# Nanobody mutations at a helical surface of a DUF3227 protein

A phenylalanine stands out from a helix of the target, a DUF3227 domain-containing protein from unclassified Candidatus Bathyarchaeota, and the starting nanobody gathers side chains around its ring. Nothing here was measured: the structures and the effects on binding are all computed predictions.

Target sequence: MLKRDFEKILLEAVDEGLSSLGESSKEAIYFHLDKNFNVKKHEIPDKIETFTGAVENIFGLGANFLEIAIMIQLHAKVSQRAKWHVSRDLTFTEYVTVAKQSLLHENKPKKANGMMAQCGEIMAKT

Starting nanobody: QVQLVETGGGLVQAGGSLRLSCAASGNISSFDANGWFRQAPGKQRELVAAIENSGRTFYADSVKGRFTISRDNTKGSVYLQMNSLKPEDTAVYYCAATKDLPGRRYRAYWGRGTQVTVSS

Folding the sequences together gives this model.
Amino acid sequence: MLKRDFEKILLEAVDEGLSSLGESSKEAIYFHLDKNFNVKKHEIPDKIETFTGAVENIFGLGANFLEIAIMIQLHAKVSQRAKWHVSRDLTFTEYVTVAKQSLLHENKPKKANGMMAQCGEIMAKT
Amino acid sequence: QVQLVETGGGLVQAGGSLRLSCAASGNISSFDANGWFRQAPGKQRELVAAIENSGRTFYADSVKGRFTISRDNTKGSVYLQMNSLKPEDTAVYYCAATKDLPGRRYRAYWGRGTQVTVSS
Repeated sequence: MLKRDFEKILLEAVDEGLSSLGESSKEAIYFHLDKNFNVKKHEIPDKIETFTGAVENIFGLGANFLEIAIMIQLHAKVSQRAKWHVSRDLTFTEYVTVAKQSLLHENKPKKANGMMAQCGEIMAKT
Repeated sequence: QVQLVETGGGLVQAGGSLRLSCAASGNISSFDANGWFRQAPGKQRELVAAIENSGRTFYADSVKGRFTISRDNTKGSVYLQMNSLKPEDTAVYYCAATKDLPGRRYRAYWGRGTQVTVSS
């Protein structure tokens, strides 16, 4: 797994998670991030703490469900490529860090038959 | 230990309505936010609607104007009224809740899901 590939995977997960609100709402969020929080879409992987704070500022407690929606997408993408375990009480940014570490430390062929059970337990219940 | 239980799923014709209910084994009003997710075959679980303690609501664009989330603190229940149902609404619907924890953490709770099938 190349390091730049994680950033692409994370951006895909963010985009897919936010798309549940709809394309116009998603684009409004990206615009607001850029204009009011100085986070361009492509910068989200490098500014994940600022991204998280912005979403929480915009949505209040509703941000939890958007973060969960993003984590669900990210979990699926990481689990296709690596084995991992993640605590259920992580912040969104901690979750992203664990996902990145899991993908960047994967040096072995992906185990197809057992990986979803090991990783999916935690994410499917978050 | 808190357990969420969904009821109200079933088979309905396109254009029809269903009302999903979610109850907690504890007090549902003790959660900071409640929501509904759904998972269609071959897809990942997606956010449908959410409501927070302030009463503020959020909806996926695909359901706006058709679905309504509400919470009855007296009965301790959360509802999803689903009108004008379409075949693409066919999914397992999951009740979710979050409770804030120190340090900007939160704990999510999930129900087992209830099947909604919309026939054409």

Numbering is sequential along each chain and follows no antibody scheme. The phenylalanine is target F65, contacted by binder A33, F37, L47, A50 and T98. Nearby, the binder's CDR3 loop reaches target N64, E67 and I68 and extends toward the loop bearing target D89. Each variant is built on the running best, initially the starting nanobody, and compared with it.

## 1. Positions 96 and 98

The first variant changes CDR3, with A to S at position 96 and T to D at position 98. Binder A96 grazes target F65, while T98 rests against that ring and hydrogen-bonds to target N64.

Predicted affinity falls sharply. Both new residues retain these contacts, but binder Y106 loses its hydrogen bond to the target N64 backbone. Added polarity beside the ring may be costly, though neither mutation can be blamed individually.

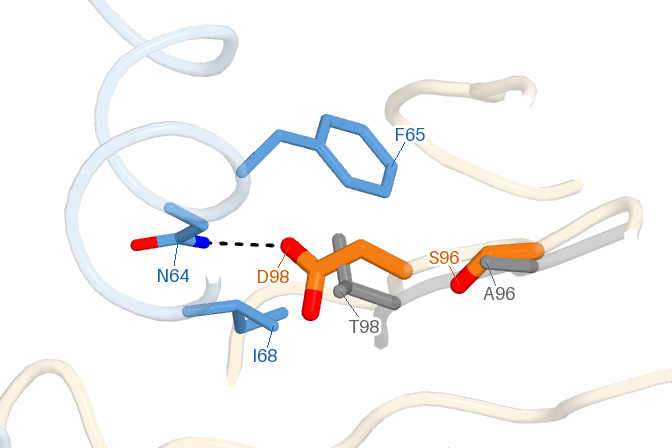
T to D at position 98 and A to S at position 96 near target N64, F65 and I68, with old side chains gray, new ones orange and target residues blue. Each close-up shows one of several predicted models, with close polar atoms joined by dashes; a bond that most other predictions lack is treated as absent in the text.

## 2. Positions 56 and 105

Here R to I at position 56 accompanies R to F at position 105. In CDR2, R56 skims target I58, F59 and G60. In CDR3, R105 lies against target T91, hydrogen-bonds to the D89 backbone and forms a salt bridge with E94.

Predicted affinity falls. Binder I56 has no stable contact, and F105 keeps only target T91. A phenyl ring cannot replace arginine's polar interactions, which may explain part of the loss.

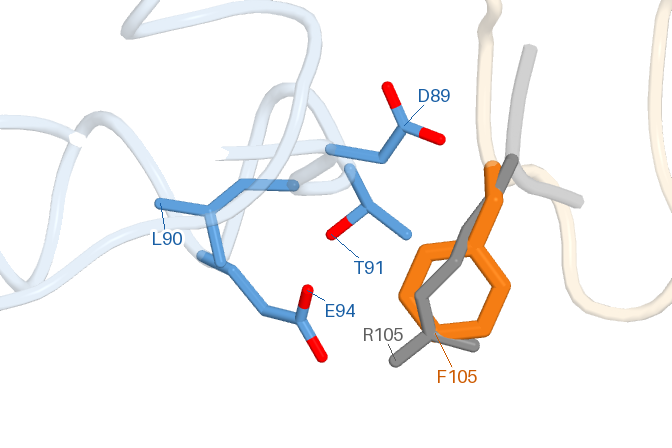
R to F at position 105, with target D89, T91 and E94.

## 3. Positions 52 and 104

This variant combines E to R at position 52, in CDR2, with R to N at position 104, in CDR3. Binder E52 leans on target L61, and R104 forms a salt bridge with target E56.

The result is a large fall in predicted affinity. Binder R52 still meets L61, but N104 only brushes target T91, and binder T98 loses its bond to target N64. The missing salt bridge or the longer, oppositely charged residue at 52 could be responsible.

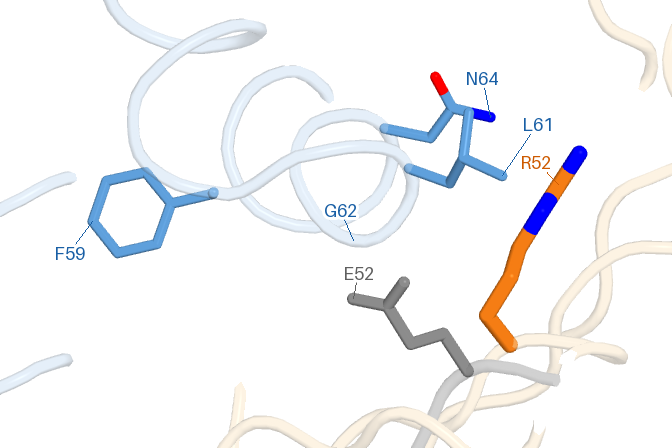
E to R at position 52, with target F59, L61, G62 and N64.

## 4. Position 98

The sole mutation is T to H at position 98, replacing the threonine that bridges target N64 and F65.

Predicted affinity falls steeply. Histidine maintains both contacts, yet binder Y106 loses its bond to the target N64 backbone. Hydrogen bonding from position 98 thus appears insufficient, and the shape of the side chain probably matters too.

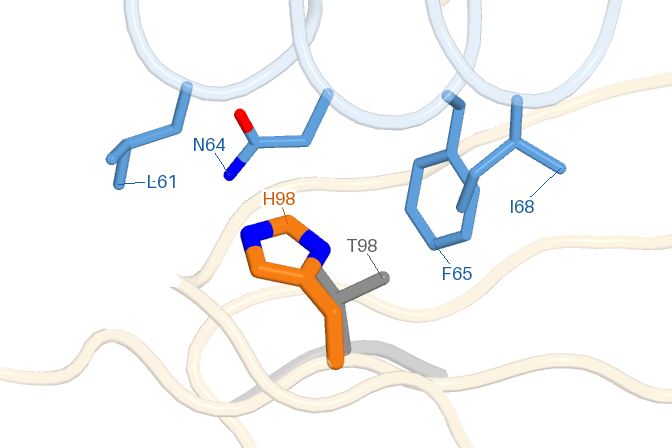
T to H at position 98, with target L61, N64, F65 and I68.

## 5. Positions 101 and 107

CDR3 receives L to Y at position 101 and R to S at position 107. Binder L101 lightly touches target D89, with which R107 forms a salt bridge.

The pair lowers predicted affinity. Binder Y101 finds no steady partner, and S107 only grazes target R88 and D89. Binder R105 also loses its salt bridge to target E94, and Y106 its backbone bond to target N64. Removing a charged anchor may loosen the loop, although the tyrosine could contribute.

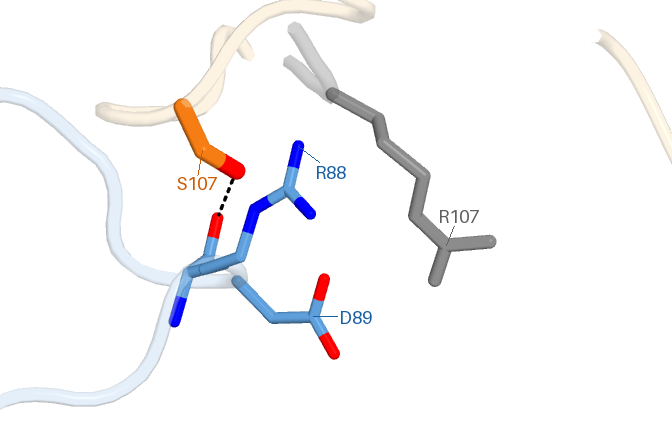
R to S at position 107 near target R88 and D89, with the old binder laid onto the new pose.

## 6. Positions 34 and 100

The mutations are N to S at position 34, in CDR1, and D to P at position 100, in CDR3. Binder N34 makes marginal contact with target F65, as D100 does with target L61 and N64.

Predicted affinity rises, and this variant becomes the running best. Binder S34 remains marginal and P100 has no stable contact, but binder D32 now packs against target L61 and binder R56 against target F59. The benefit seems indirect: proline may stiffen CDR3, or serine may let CDR1 settle closer.

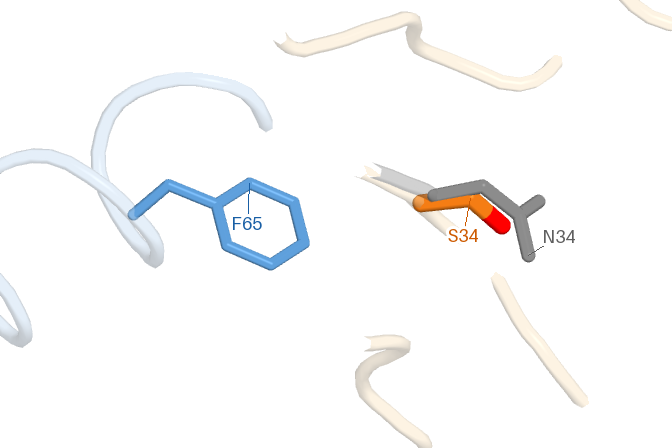
N to S at position 34, with target F65.

## 7. Position 98

With S34 and P100 in place, T to S at position 98 removes a methyl group from the residue contacting target N64 and F65.

A large fall in predicted affinity follows. Serine still touches F65 but loses the hydrogen bond to N64 despite retaining a hydroxyl. Threonine's branch plausibly both fills space beside the ring and orients that hydroxyl.

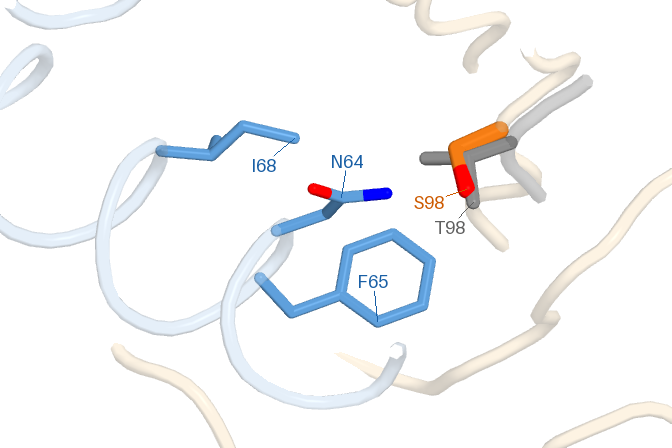
T to S at position 98, with target N64, F65 and I68.

## 8. Position 106

This variant makes Y to L at position 106, in CDR3. The tyrosine lies against target N64 and I68 and hydrogen-bonds to E67 and the N64 backbone.

Predicted affinity falls. Leucine preserves only the packing against N64. It probably lacks the reach to cover I68, and it has no polar tip to offer E67.

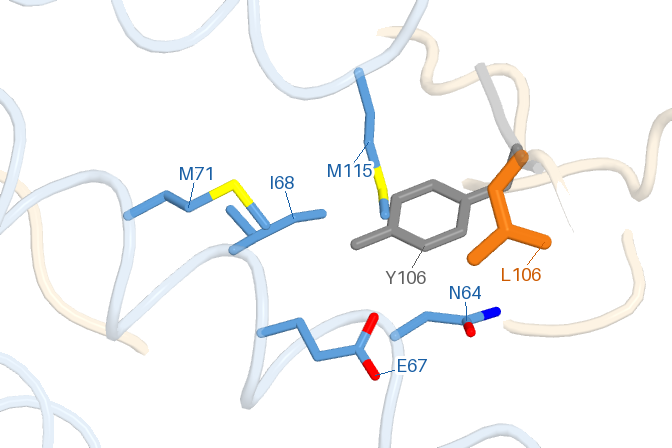
Y to L at position 106, with target N64, E67, I68 and M71.

## 9. Positions 96 and 97

At the base of CDR3, A to F at position 96 is paired with A to N at position 97. Both alanines lie at the fringe of target F65.

Together they bring a steep fall in predicted affinity. Binder F96 packs against target F65 and I68, while N97 has no lasting contact. Binder F37 and T98 both lose their hold on F65, suggesting that the added ring displaces existing packing, though the asparagine may share responsibility.

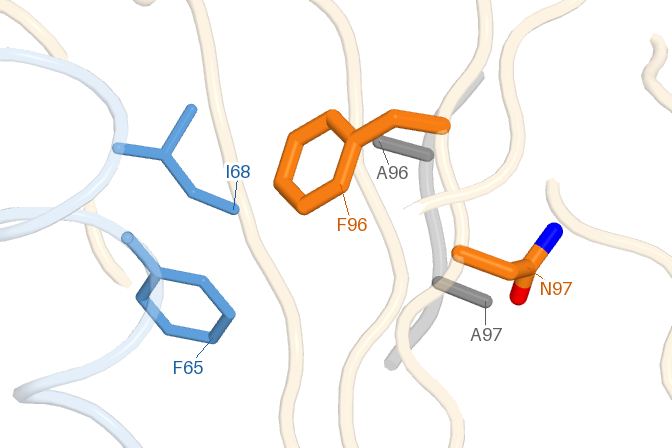
A to F at position 96 and A to N at position 97, with target F65 and I68.

## 10. Positions 52 and 107

Here E to W at position 52 joins R to D at position 107. Binder E52 contacts target L61, while R107 pairs with target D89 but also sits near the like-charged R88.

Predicted affinity falls heavily. Binder W52 covers target L61 and G62, but D107 has no steady contact, and binder R56 and F58 both leave target F59. Tryptophan may crowd CDR2 out of place, and aspartate cannot sustain the salt bridge to D89.

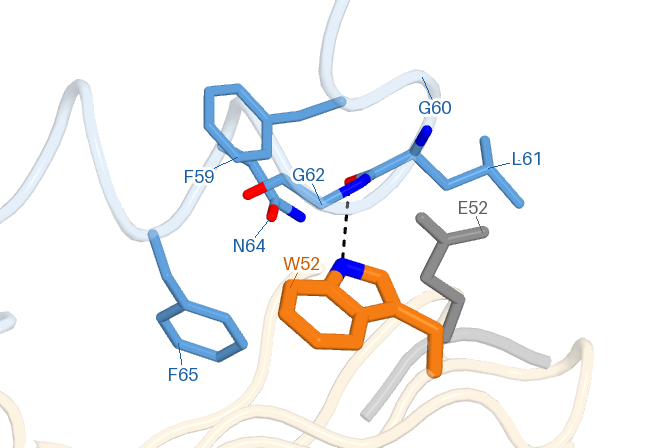
E to W at position 52, with target F59, G60, L61 and G62.

## 11. Position 106

The mutation Y to R at position 106 replaces the ring that spans target N64, E67 and I68.

Again predicted affinity falls. Arginine could in principle pair with E67, yet it only packs against N64, and binder T98 loses its bond to that residue. Taken with the leucine variant, this suggests that the site favors a rigid ring with a polar tip.

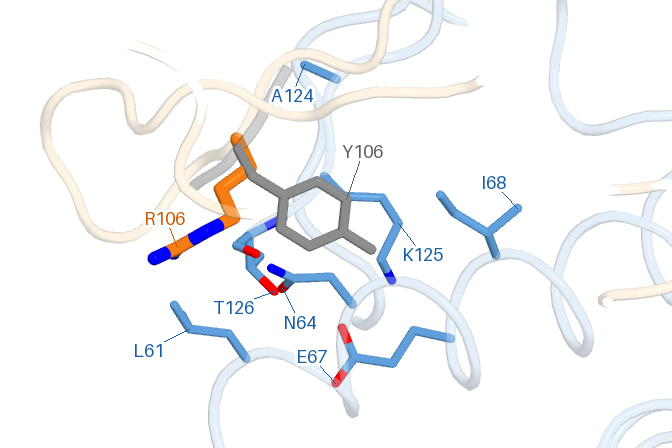
Y to R at position 106, with target N64, E67 and I68.

## 12. Positions 35 and 103

This variant carries G to M at position 35, in CDR1, and G to F at position 103, in CDR3. The glycines make slight contact with target F65 and T91, respectively.

Predicted affinity falls sharply, and the complex cannot be modelled with confidence, so no new contacts can be assigned. Either glycine may provide clearance or a backbone conformation that a large residue disrupts.

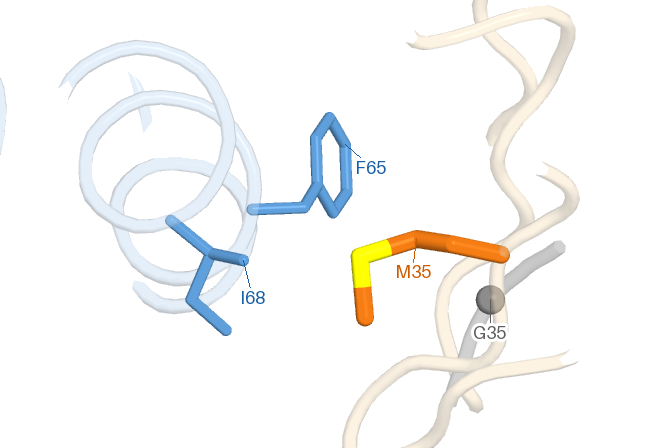
G to M at position 35, with target F65 and I68.

## 13. Position 58

In CDR2, F to I at position 58 replaces a ring resting on target F59 and G62.

Predicted affinity rises, and the mutation joins S34 and P100 in the running best. Isoleucine retains both contacts and also reaches target L66. Its compact, branched shape probably fits this hydrophobic patch better than a flat ring.

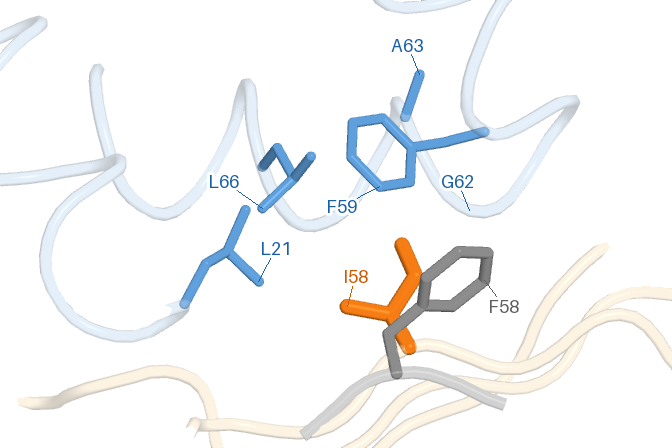
F to I at position 58, with target L21, F59, G62 and L66.

## 14. Positions 52 and 109

The mutations are E to Y at position 52 and, in CDR3, Y to W at position 109. Binder E52 now lies against target G60 and L61 and hydrogen-bonds to the L61 backbone, whereas Y109 has no stable contact.

Predicted affinity falls a long way. Binder Y52 packs on target L61, G62 and F65 and bonds to N64 and the G62 backbone, while W109 stays disengaged. However, binder D32 and A33 lose target L61, and binder F37 loses target A69. Bulk at 52 may unseat its neighbors, although every variant tried there includes a second mutation.

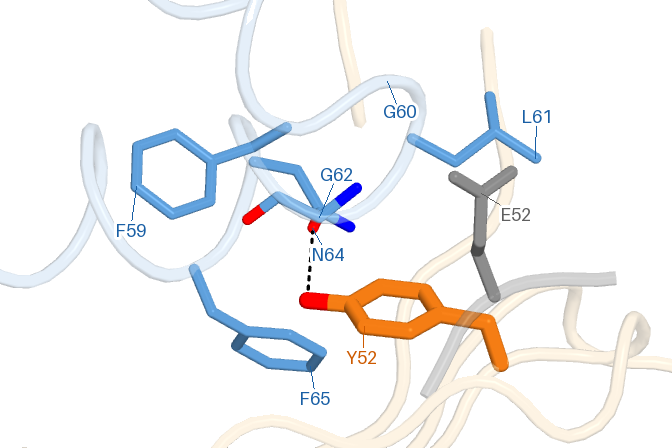
E to Y at position 52, with target L61, G62, N64 and F65.

## 15. Position 98

With T to Y at position 98, an aromatic residue takes the threonine's place against target N64 and F65.

The fall in predicted affinity is large. Tyrosine touches F65 but forms no bond to N64, and binder A33 loses target L61. Since smaller, larger and charged replacements all fare poorly, a close fit to threonine's shape is the likeliest explanation.

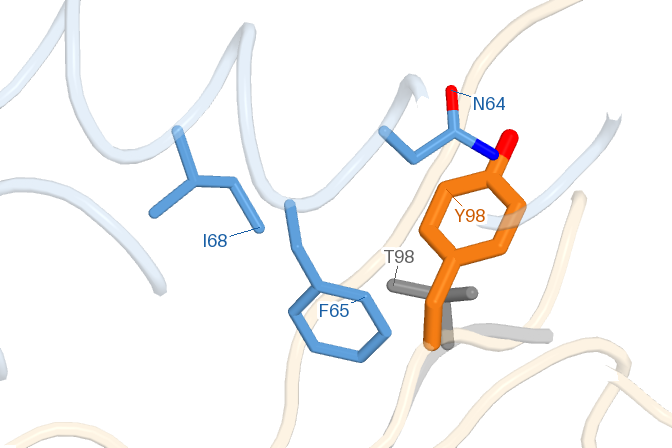
T to Y at position 98, with target N64, F65 and I68.

## 16. Position 97

This variant makes A to M at position 97, where the alanine only skims target F65.

Predicted affinity is essentially unchanged, and the running best stands. Methionine's contact is equally faint, suggesting that its extra length is accommodated away from the interface.

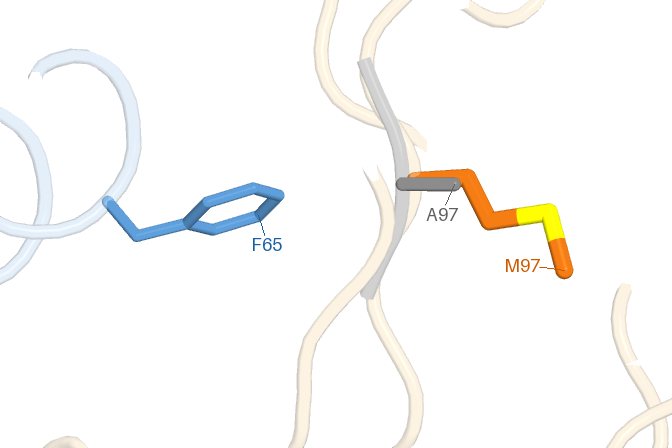
A to M at position 97, with target F65.

## The resulting design and what the target favors

The best design is variant 13, which carries N to S at position 34, F to I at position 58 and D to P at position 100. Its predicted affinity is higher than that of the starting nanobody, and its interface is modelled with confidence.

Final nanobody: QVQLVETGGGLVQAGGSLRLSCAASGNISSFDASGWFRQAPGKQRELVAAIENSGRTIYADSVKGRFTISRDNTKGSVYLQMNSLKPEDTAVYYCAATKPLPGRRYRAYWGRGTQVTVSS

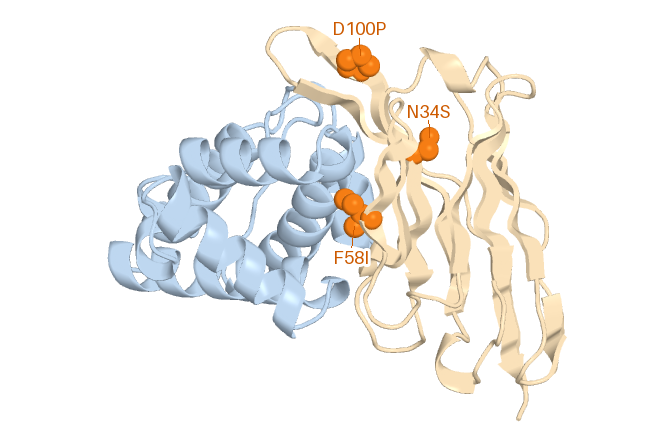
The final complex, with the target pale blue, the binder pale orange and side chains that differ from the start as orange spheres.

The predictions favor a close-fitting, largely nonpolar surround for target F65, supplied by binder A33, F37, L47, A50 and A96. Position 98 is especially selective, preferring threonine to pack against F65 while bonding to target N64. Position 106 favors tyrosine, which links target N64, E67 and I68, and position 58 favors isoleucine over phenylalanine against target F59, G62 and L66.

Evidence from paired mutations is less certain. It supports keeping binder E52 beside target L61, retaining the arginines at 56, 104, 105 and 107, the last paired with target D89, and adopting S34 and P100 together.

The predictions disfavor variants that add bulk at binder positions 35, 52, 96, 98 or 103, or that strip positive charge from CDR3, although position 97 tolerates methionine. Around F65, new contacts appear to be worth little when they displace those already in place.